Interviewer: How does a small binder cover exposed hydrocarbon without stranding the charged groups beside it? That is the problem at this site on a GAF domain-containing protein from Myxococcota, where leucine-rich helices lie next to acidic side chains.

The target sequence is: MRAALDGERDAVAIEATLACLLWETLVQTNWCGFYRRVGDRTLAVGPYQGTMGCLRIDFDRGVCGACARTHEVQLVPDVSRFPGHIACDDRTRSELVVPVVVGGELRAVLDLDSPHLAAFDRAEADLLVALVADVFAGATF

The starting design, a 69-residue minibinder, is: MARRSRSGRPLSPAEREELYMMVRLYKLLRLFGPSPPGREALRRYVEKIVERYGEDEVEEVIREVERER

Predicted starting complex, target first:
Amino acid sequence: MRAALDGERDAVAIEATLACLLWETLVQTNWCGFYRRVGDRTLAVGPYQGTMGCLRIDFDRGVCGACARTHEVQLVPDVSRFPGHIACDDRTRSELVVPVVVGGELRAVLDLDSPHLAAFDRAEADLLVALVADVFAGATF
Amino acid sequence: MARRSRSGRPLSPAEREELYMMVRLYKLLRLFGPSPPGREALRRYVEKIVERYGEDEVEEVIREVERER
């Protein structure tokens, strides 16, 4: 079994590597990457794969903002039904956002977008929540 | 016991593509090594795949994906 991150602790390196690997695996995505918390209530784009998305997302807006406010995974089978959705890419129909919480503090969110309705399910969400907890546990931001 | 295709019929091409993606995600996440919560999540994920697609189909696809580099 390969050790993909080999004890890496730098958060940006973890984010870039995970975005790359998830992009290669989750073929249904049209965006796969991280938004990093900057300041009190703003997310800024971090490492990602896909077409250019939003540069900044306020905690008050979008699925990523909801994830950041709540520290809870957001599994959205149809973004057109999500109040306050931000359309960074017109093609997106469903979205999964996973919080990166380290030491009780929200540091980033993992954002997965798909042009297909209900492209992600609870089993995938639970698996990615556990993955994120594992790989970021010792990370330095 | 291992008769777990939801319909009892062969999987459609779309269903097989979904199964390959799920198994590739499973293989990927094994690369990050085991913490107890992570191993439990992987176990439950495989159980869900088997419940949805049946043991025989899942075992076949696992063998195929394990042969990939």

Designer: The binder approaches with two helices and the loop between them, and each mutant is compared with the parent sequence, meaning the best design so far. All structures and outcomes here are computed predictions, not measurements from an assay.

Interviewer: What does Phe32Val do in the binder's first helix?

Designer: The modelled interface deteriorates. Phe32 lies against the target's Ala4, Leu5, Leu18, Leu131 and Val135, whereas the mutant cannot be placed reliably. Valine is probably too short to span that nonpolar patch.

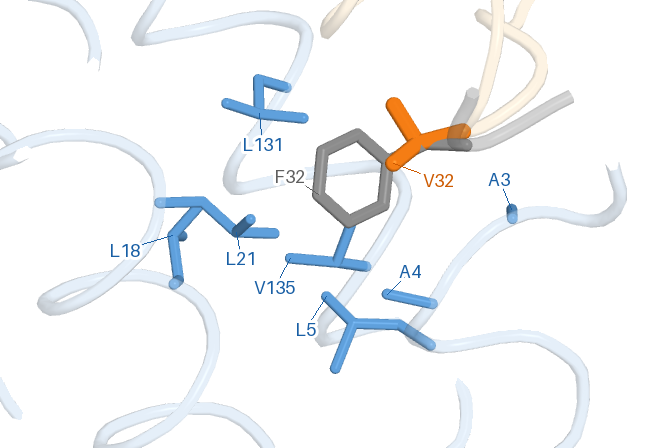
Phe32Val is shown near target Leu5, Leu18, Leu131 and Val135, with the old side chain gray, the new one orange and target residues blue. The close-ups each come from a single predicted structure, whose polar contacts are dashed; a bond that most other predictions lack is treated as absent in the text.

Interviewer: And Phe32Tyr?

Designer: Here too the modelled interface deteriorates, leaving no dependable pose. Tyrosine keeps the ring but adds a hydroxyl, which may be costly to bury among the target's leucines.

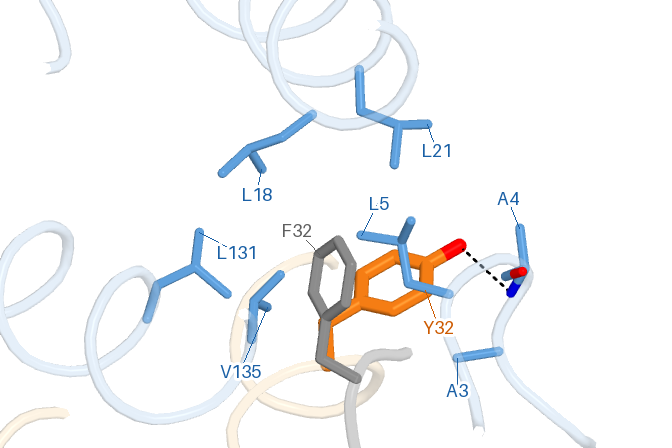
Phe32Tyr is shown with target Leu5, Leu18, Leu131 and Val135.

Interviewer: What about Leu25Ile with Leu31Phe?

Designer: The modelled interface deteriorates sharply, and the binder's placement becomes uncertain. In the parent sequence, Leu25 meets target Thr25, Leu26 and Leu127, while Leu31 makes a backbone hydrogen bond to target Ala4. Either isoleucine's branching near the backbone or phenylalanine's bulk could upset that fit.

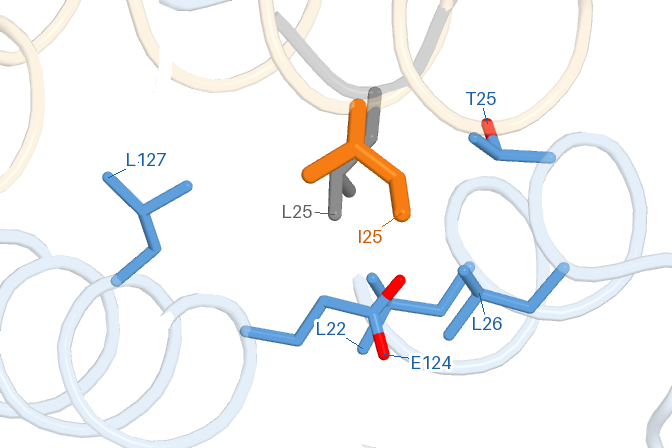
Leu25Ile is shown near target Thr25, Leu26 and Leu127.

Interviewer: Suppose Tyr26Met accompanies Phe32Tyr.

Designer: The modelled interface deteriorates, again without a trustworthy pose. The binder's Tyr26 has no consistent target contact, and Phe32Tyr is unfavorable alone, so the added hydroxyl may be explanation enough.

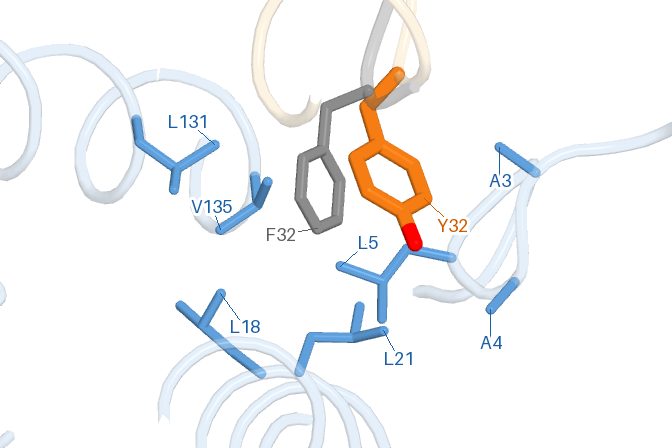
Phe32Tyr is shown among target Ala4, Leu5, Leu18 and Leu131.

Interviewer: How does Pro37Tyr fare in the second helix?

Designer: The modelled interface is essentially unchanged, so the parent sequence stays. Tyrosine reaches target Ala130, where proline had no lasting contact, but the binder's Phe32 loses touch with target Ala4. The gain and loss may cancel.

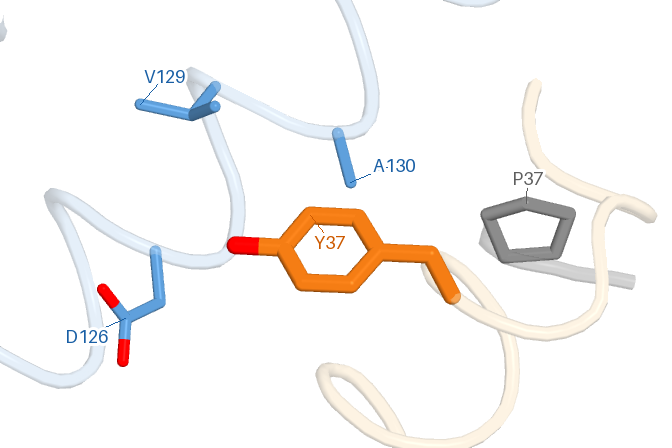
Pro37Tyr is shown with target Asp126, Val129 and Ala130.

Interviewer: And Leu25Ala together with Leu28Ile?

Designer: They bring a large deterioration of the modelled interface, with no reliable docking. Alanine removes most of the side chain that meets target Leu26 and Leu127, and isoleucine reshapes the one resting on target Leu21 and Leu22. Either could loosen the first helix.

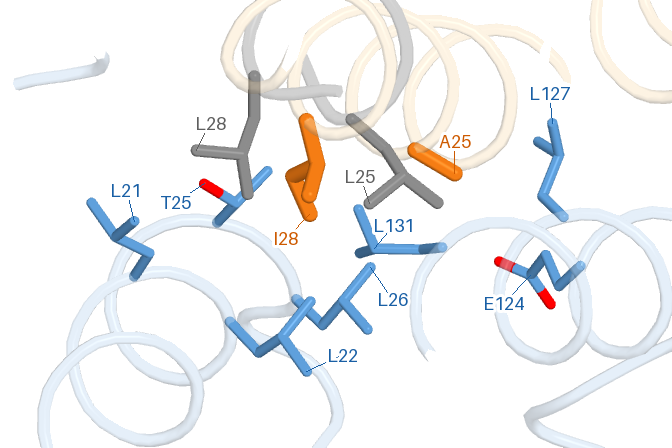
Leu25Ala and Leu28Ile are shown near target Leu21, Leu22, Leu26 and Leu127.

Interviewer: What happens with Leu28Met and Leu31Val?

Designer: The modelled interface deteriorates and the pose is unresolved. Methionine may fit target Leu21 and Leu22 less snugly, or valine, a poorer helix former, may disturb the backbone bond to target Ala4. The pair doesn't separate these possibilities.

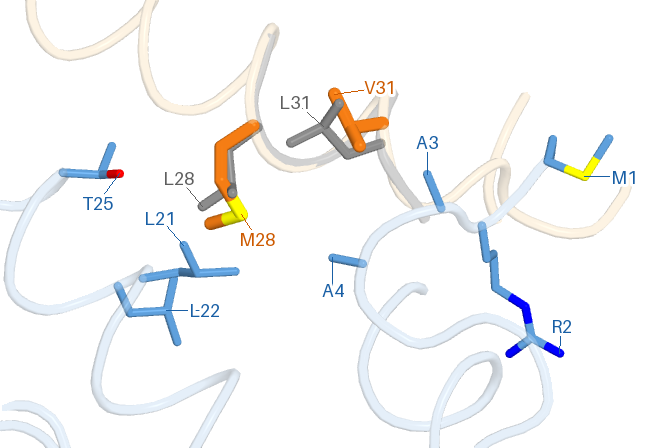
Leu28Met and Leu31Val are shown near target Ala4, Leu21 and Leu22.

Interviewer: What about Ala41Arg with Arg52Tyr?

Designer: The modelled interface deteriorates severely, with no credible placement. Ala41 sits against target Leu127, an awkward neighbor for a long, charged arginine. The other substitution removes the salt bridge from Arg52 to target Asp121, so both are plausible causes.

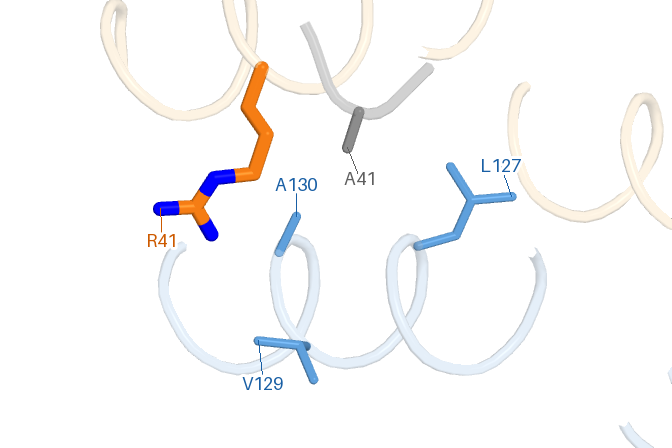
Ala41Arg is shown with target Leu127, Val129 and Ala130.

Interviewer: And Ser35Tyr, in the connecting loop?

Designer: That makes the modelled interface deteriorate. Ser35 hydrogen-bonds to target Asp134, and the mutant has no clear pose. Tyrosine carries its hydroxyl much farther from the backbone, perhaps too far to preserve that arrangement.

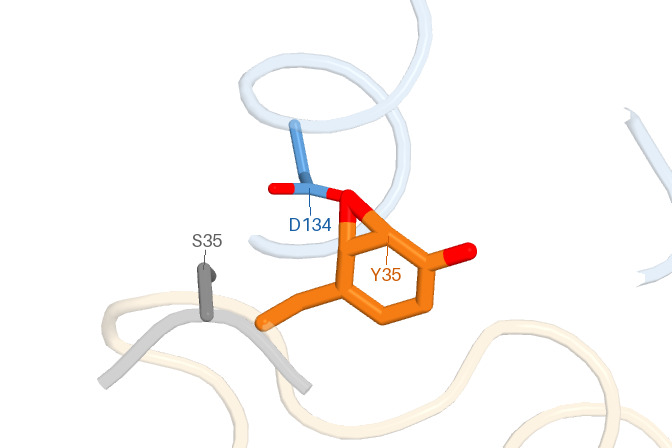
Ser35Tyr is shown with target Asp134.

Interviewer: How does Met21Leu with Leu28Phe turn out?

Designer: The modelled interface deteriorates greatly, and the binder finds no settled position. Its Met21 normally leans on target Leu26, and its Leu28 on target Leu21 and Leu22. Both replacements are nonpolar, which suggests that shape matters as well as hydrophobicity.

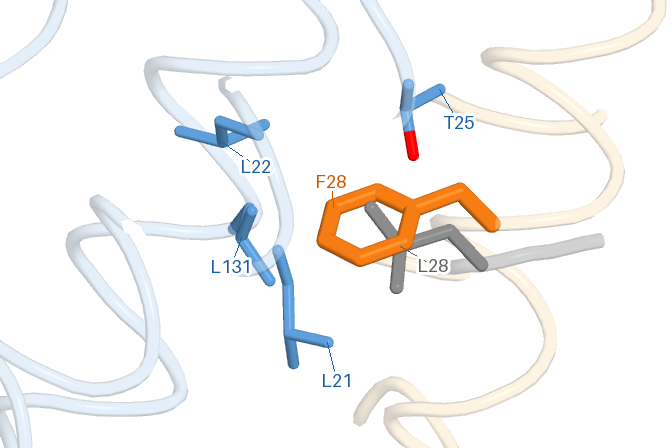
Leu28Phe is shown near target Leu21, Leu22 and Thr25.

Interviewer: What do Leu25Asn and Phe32Ser do?

Designer: A steep deterioration of the modelled interface follows, with no reliable pose. Small polar groups replace the side chains covering target Leu26 and Leu127 at one spot, and Leu18 and Leu131 at another. That probably sacrifices much of the buried nonpolar surface.

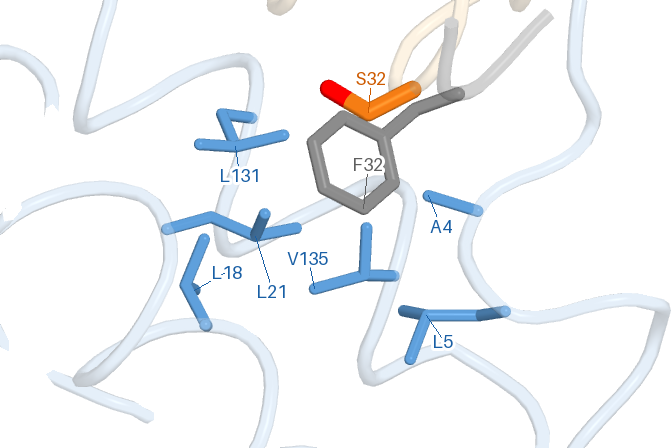
Phe32Ser, overlaid on the parent sequence's pose, is shown near target Leu5, Leu18, Leu131 and Val135.

Interviewer: And Leu31Met with Arg52Glu?

Designer: The modelled interface holds about level, and neither substitution is kept. Met31 rests against target Met1 in place of the backbone bond to Ala4, and the binder's Phe32 gains target Leu21. Glu52 loses the salt bridge to target Asp121. Either that bridge matters little or the new contacts compensate.

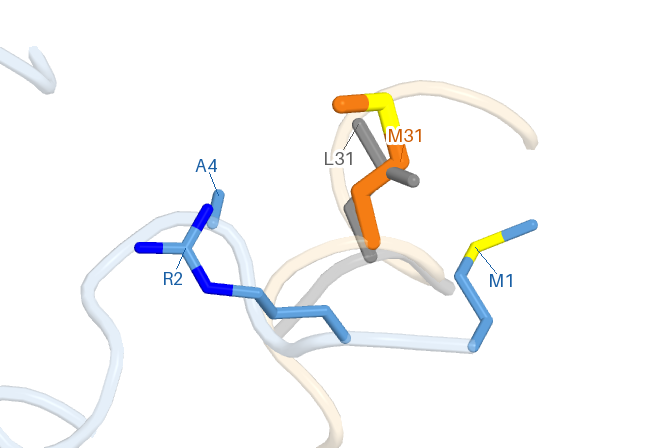
Leu31Met is shown with target Met1, Arg2 and Ala4.

Interviewer: What comes of Leu28Trp with Ser35Ala?

Designer: The modelled interface deteriorates markedly, and the docking is uncertain. Tryptophan may be too large beside target Leu21 and Leu22, while alanine lacks serine's hydroxyl for bonding to target Asp134. Their shares of the loss are unknown.

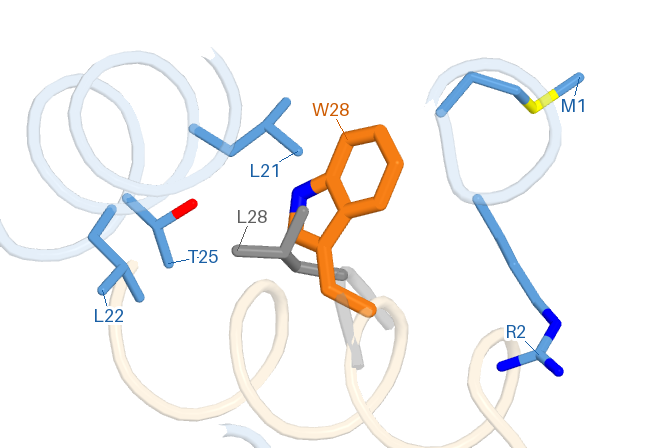
Leu28Trp is shown near target Leu21, Leu22 and Thr25.

Interviewer: And Leu28Phe paired with Ala41Val?

Designer: Once more the modelled interface deteriorates heavily, without a dependable pose. Both add bulk, against target Leu21 and Leu22 and against target Leu127 respectively. Every replacement of the binder's Leu28 has accompanied a loss, which hints at a close fit, although none is tested alone.

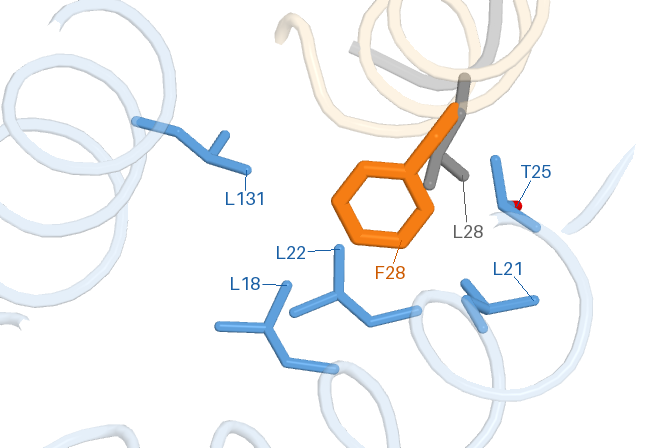
Leu28Phe is shown near target Leu18, Leu21, Leu22 and Leu131.

Interviewer: What does Arg24Glu do by itself?

Designer: The modelled interface deteriorates dramatically, and the binder can't be positioned with confidence. Arg24 only grazes target Thr25, so the contacts don't explain this. Reversing the charge might be unfavorable near an acidic target, or might unsettle the binder's own helix.

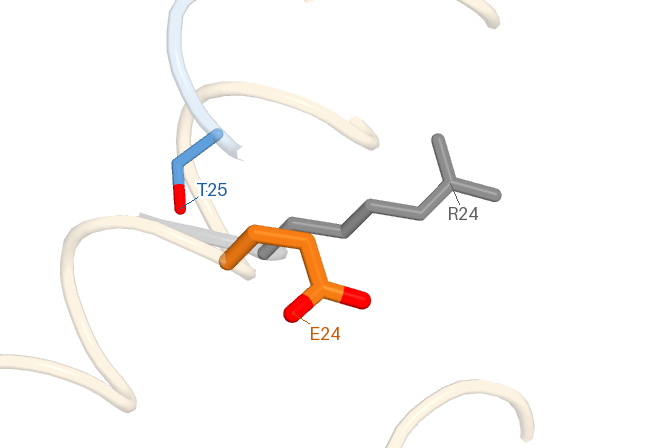
Arg24Glu is shown with target Thr25.

Interviewer: What about Ser7Asp with Lys48Tyr?

Designer: The modelled interface improves, and this mutant becomes the parent sequence. Lys48 lay against target Ala123. Tyr48 keeps that contact, adds one with target Asp121 and hydrogen-bonds to it, a job suited to a ring tipped with a hydroxyl. Binder position 7, in a loop, makes no consistent contact before or after, so tyrosine is the likelier contributor, though it isn't isolated.

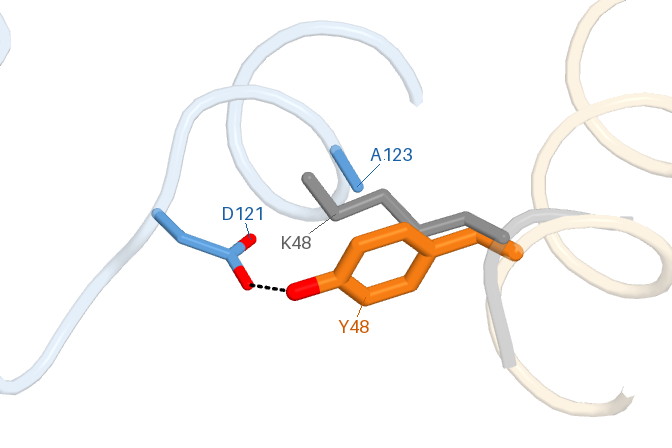
Lys48Tyr is shown with target Asp121 and Ala123.

Interviewer: On that background, how do Phe32Met and Pro34Gln fare?

Designer: There is no appreciable change in the modelled interface, so they aren't carried forward. Met32 retains target Leu5, Leu131 and Val135 but gives up Ala4 and Leu18. Gln34, like the proline, only brushes target Asp134. Methionine's length and nonpolar character may provide what valine and tyrosine each lack.

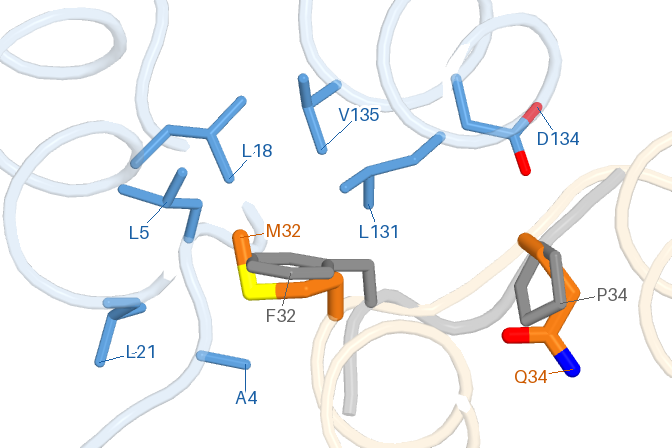
Phe32Met and Pro34Gln are shown near target Leu5, Leu131, Asp134 and Val135.

Interviewer: And Gly38Val in the second helix?

Designer: With this single substitution the modelled interface improves, giving a new parent sequence. Glycine scarcely reaches target Ala130 and Asp134, whereas valine sits against both, apparently filling a gap. The binder's Phe32 also gains target Leu21, although its Ser35 loses a backbone hydrogen bond to target Asp134.

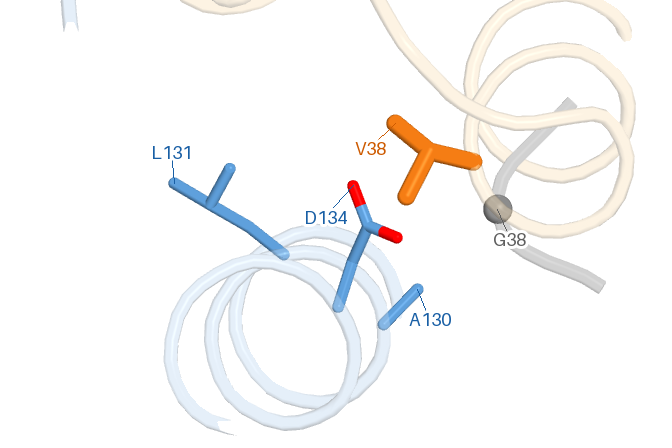
Gly38Val is shown with target Ala130, Leu131 and Asp134.

Interviewer: What happens with Met22Lys and Leu29Val?

Designer: The modelled interface improves greatly, and both are kept. The binder's Met22 only skimmed target Asp121 and Glu124, while the positively charged Lys22 forms salt bridges with both. Val29 preserves leucine's contacts with target Leu127 and Leu131, and the binder's Leu31 gains target Met1. Charge pairing is the obvious candidate, but the smaller valine could also help the helix settle.

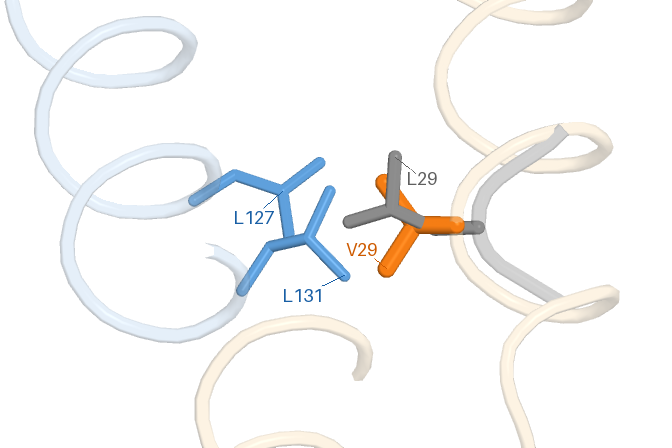
Leu29Val is shown with target Leu127 and Leu131.

Interviewer: Which design comes out best overall?

Designer: That last mutant, which carries Ser7Asp, Met22Lys, Leu29Val, Gly38Val and Lys48Tyr. Its modelled interface is far better than the starting one and is predicted with confidence, though real binding remains unknown.

Its sequence is: MARRSRDGRPLSPAEREELYMKVRLYKLVRLFGPSPPVREALRRYVEYIVERYGEDEVEEVIREVERER

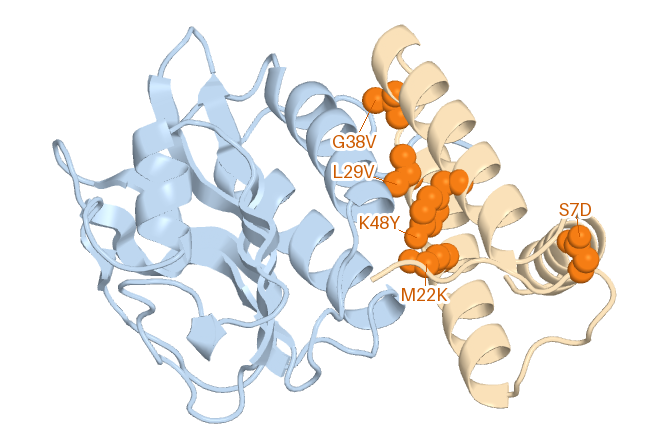
The final complex is shown with the target pale blue, the binder pale orange and the side chains that differ from the start as orange spheres.

Interviewer: So what does this target want from a binder?

Designer: The predictions favor a well-fitted nonpolar face on the first helix: methionine at 21, leucines at 25 and 28, valine or leucine at 29, and a large nonpolar residue at 32, either phenylalanine or apparently methionine. Together they cover the target's leucine-rich surface. On the second helix, Val38 meets target Ala130 and Asp134, while Leu42 and Tyr45 lie over target Leu127.

Around that core, they favor partners for the target's acids: Lys22 for Asp121 and Glu124, Tyr48 for Asp121, and Ser35 for Asp134. The binder's Arg52 also pairs with target Asp121, but may be less important.

They disfavor valine or tyrosine at binder position 32, tyrosine at 35 and glutamate at 24. Reshaping the binder's Leu25 or Leu28, or enlarging its Ala41, also looks risky, though that evidence comes only from paired substitutions.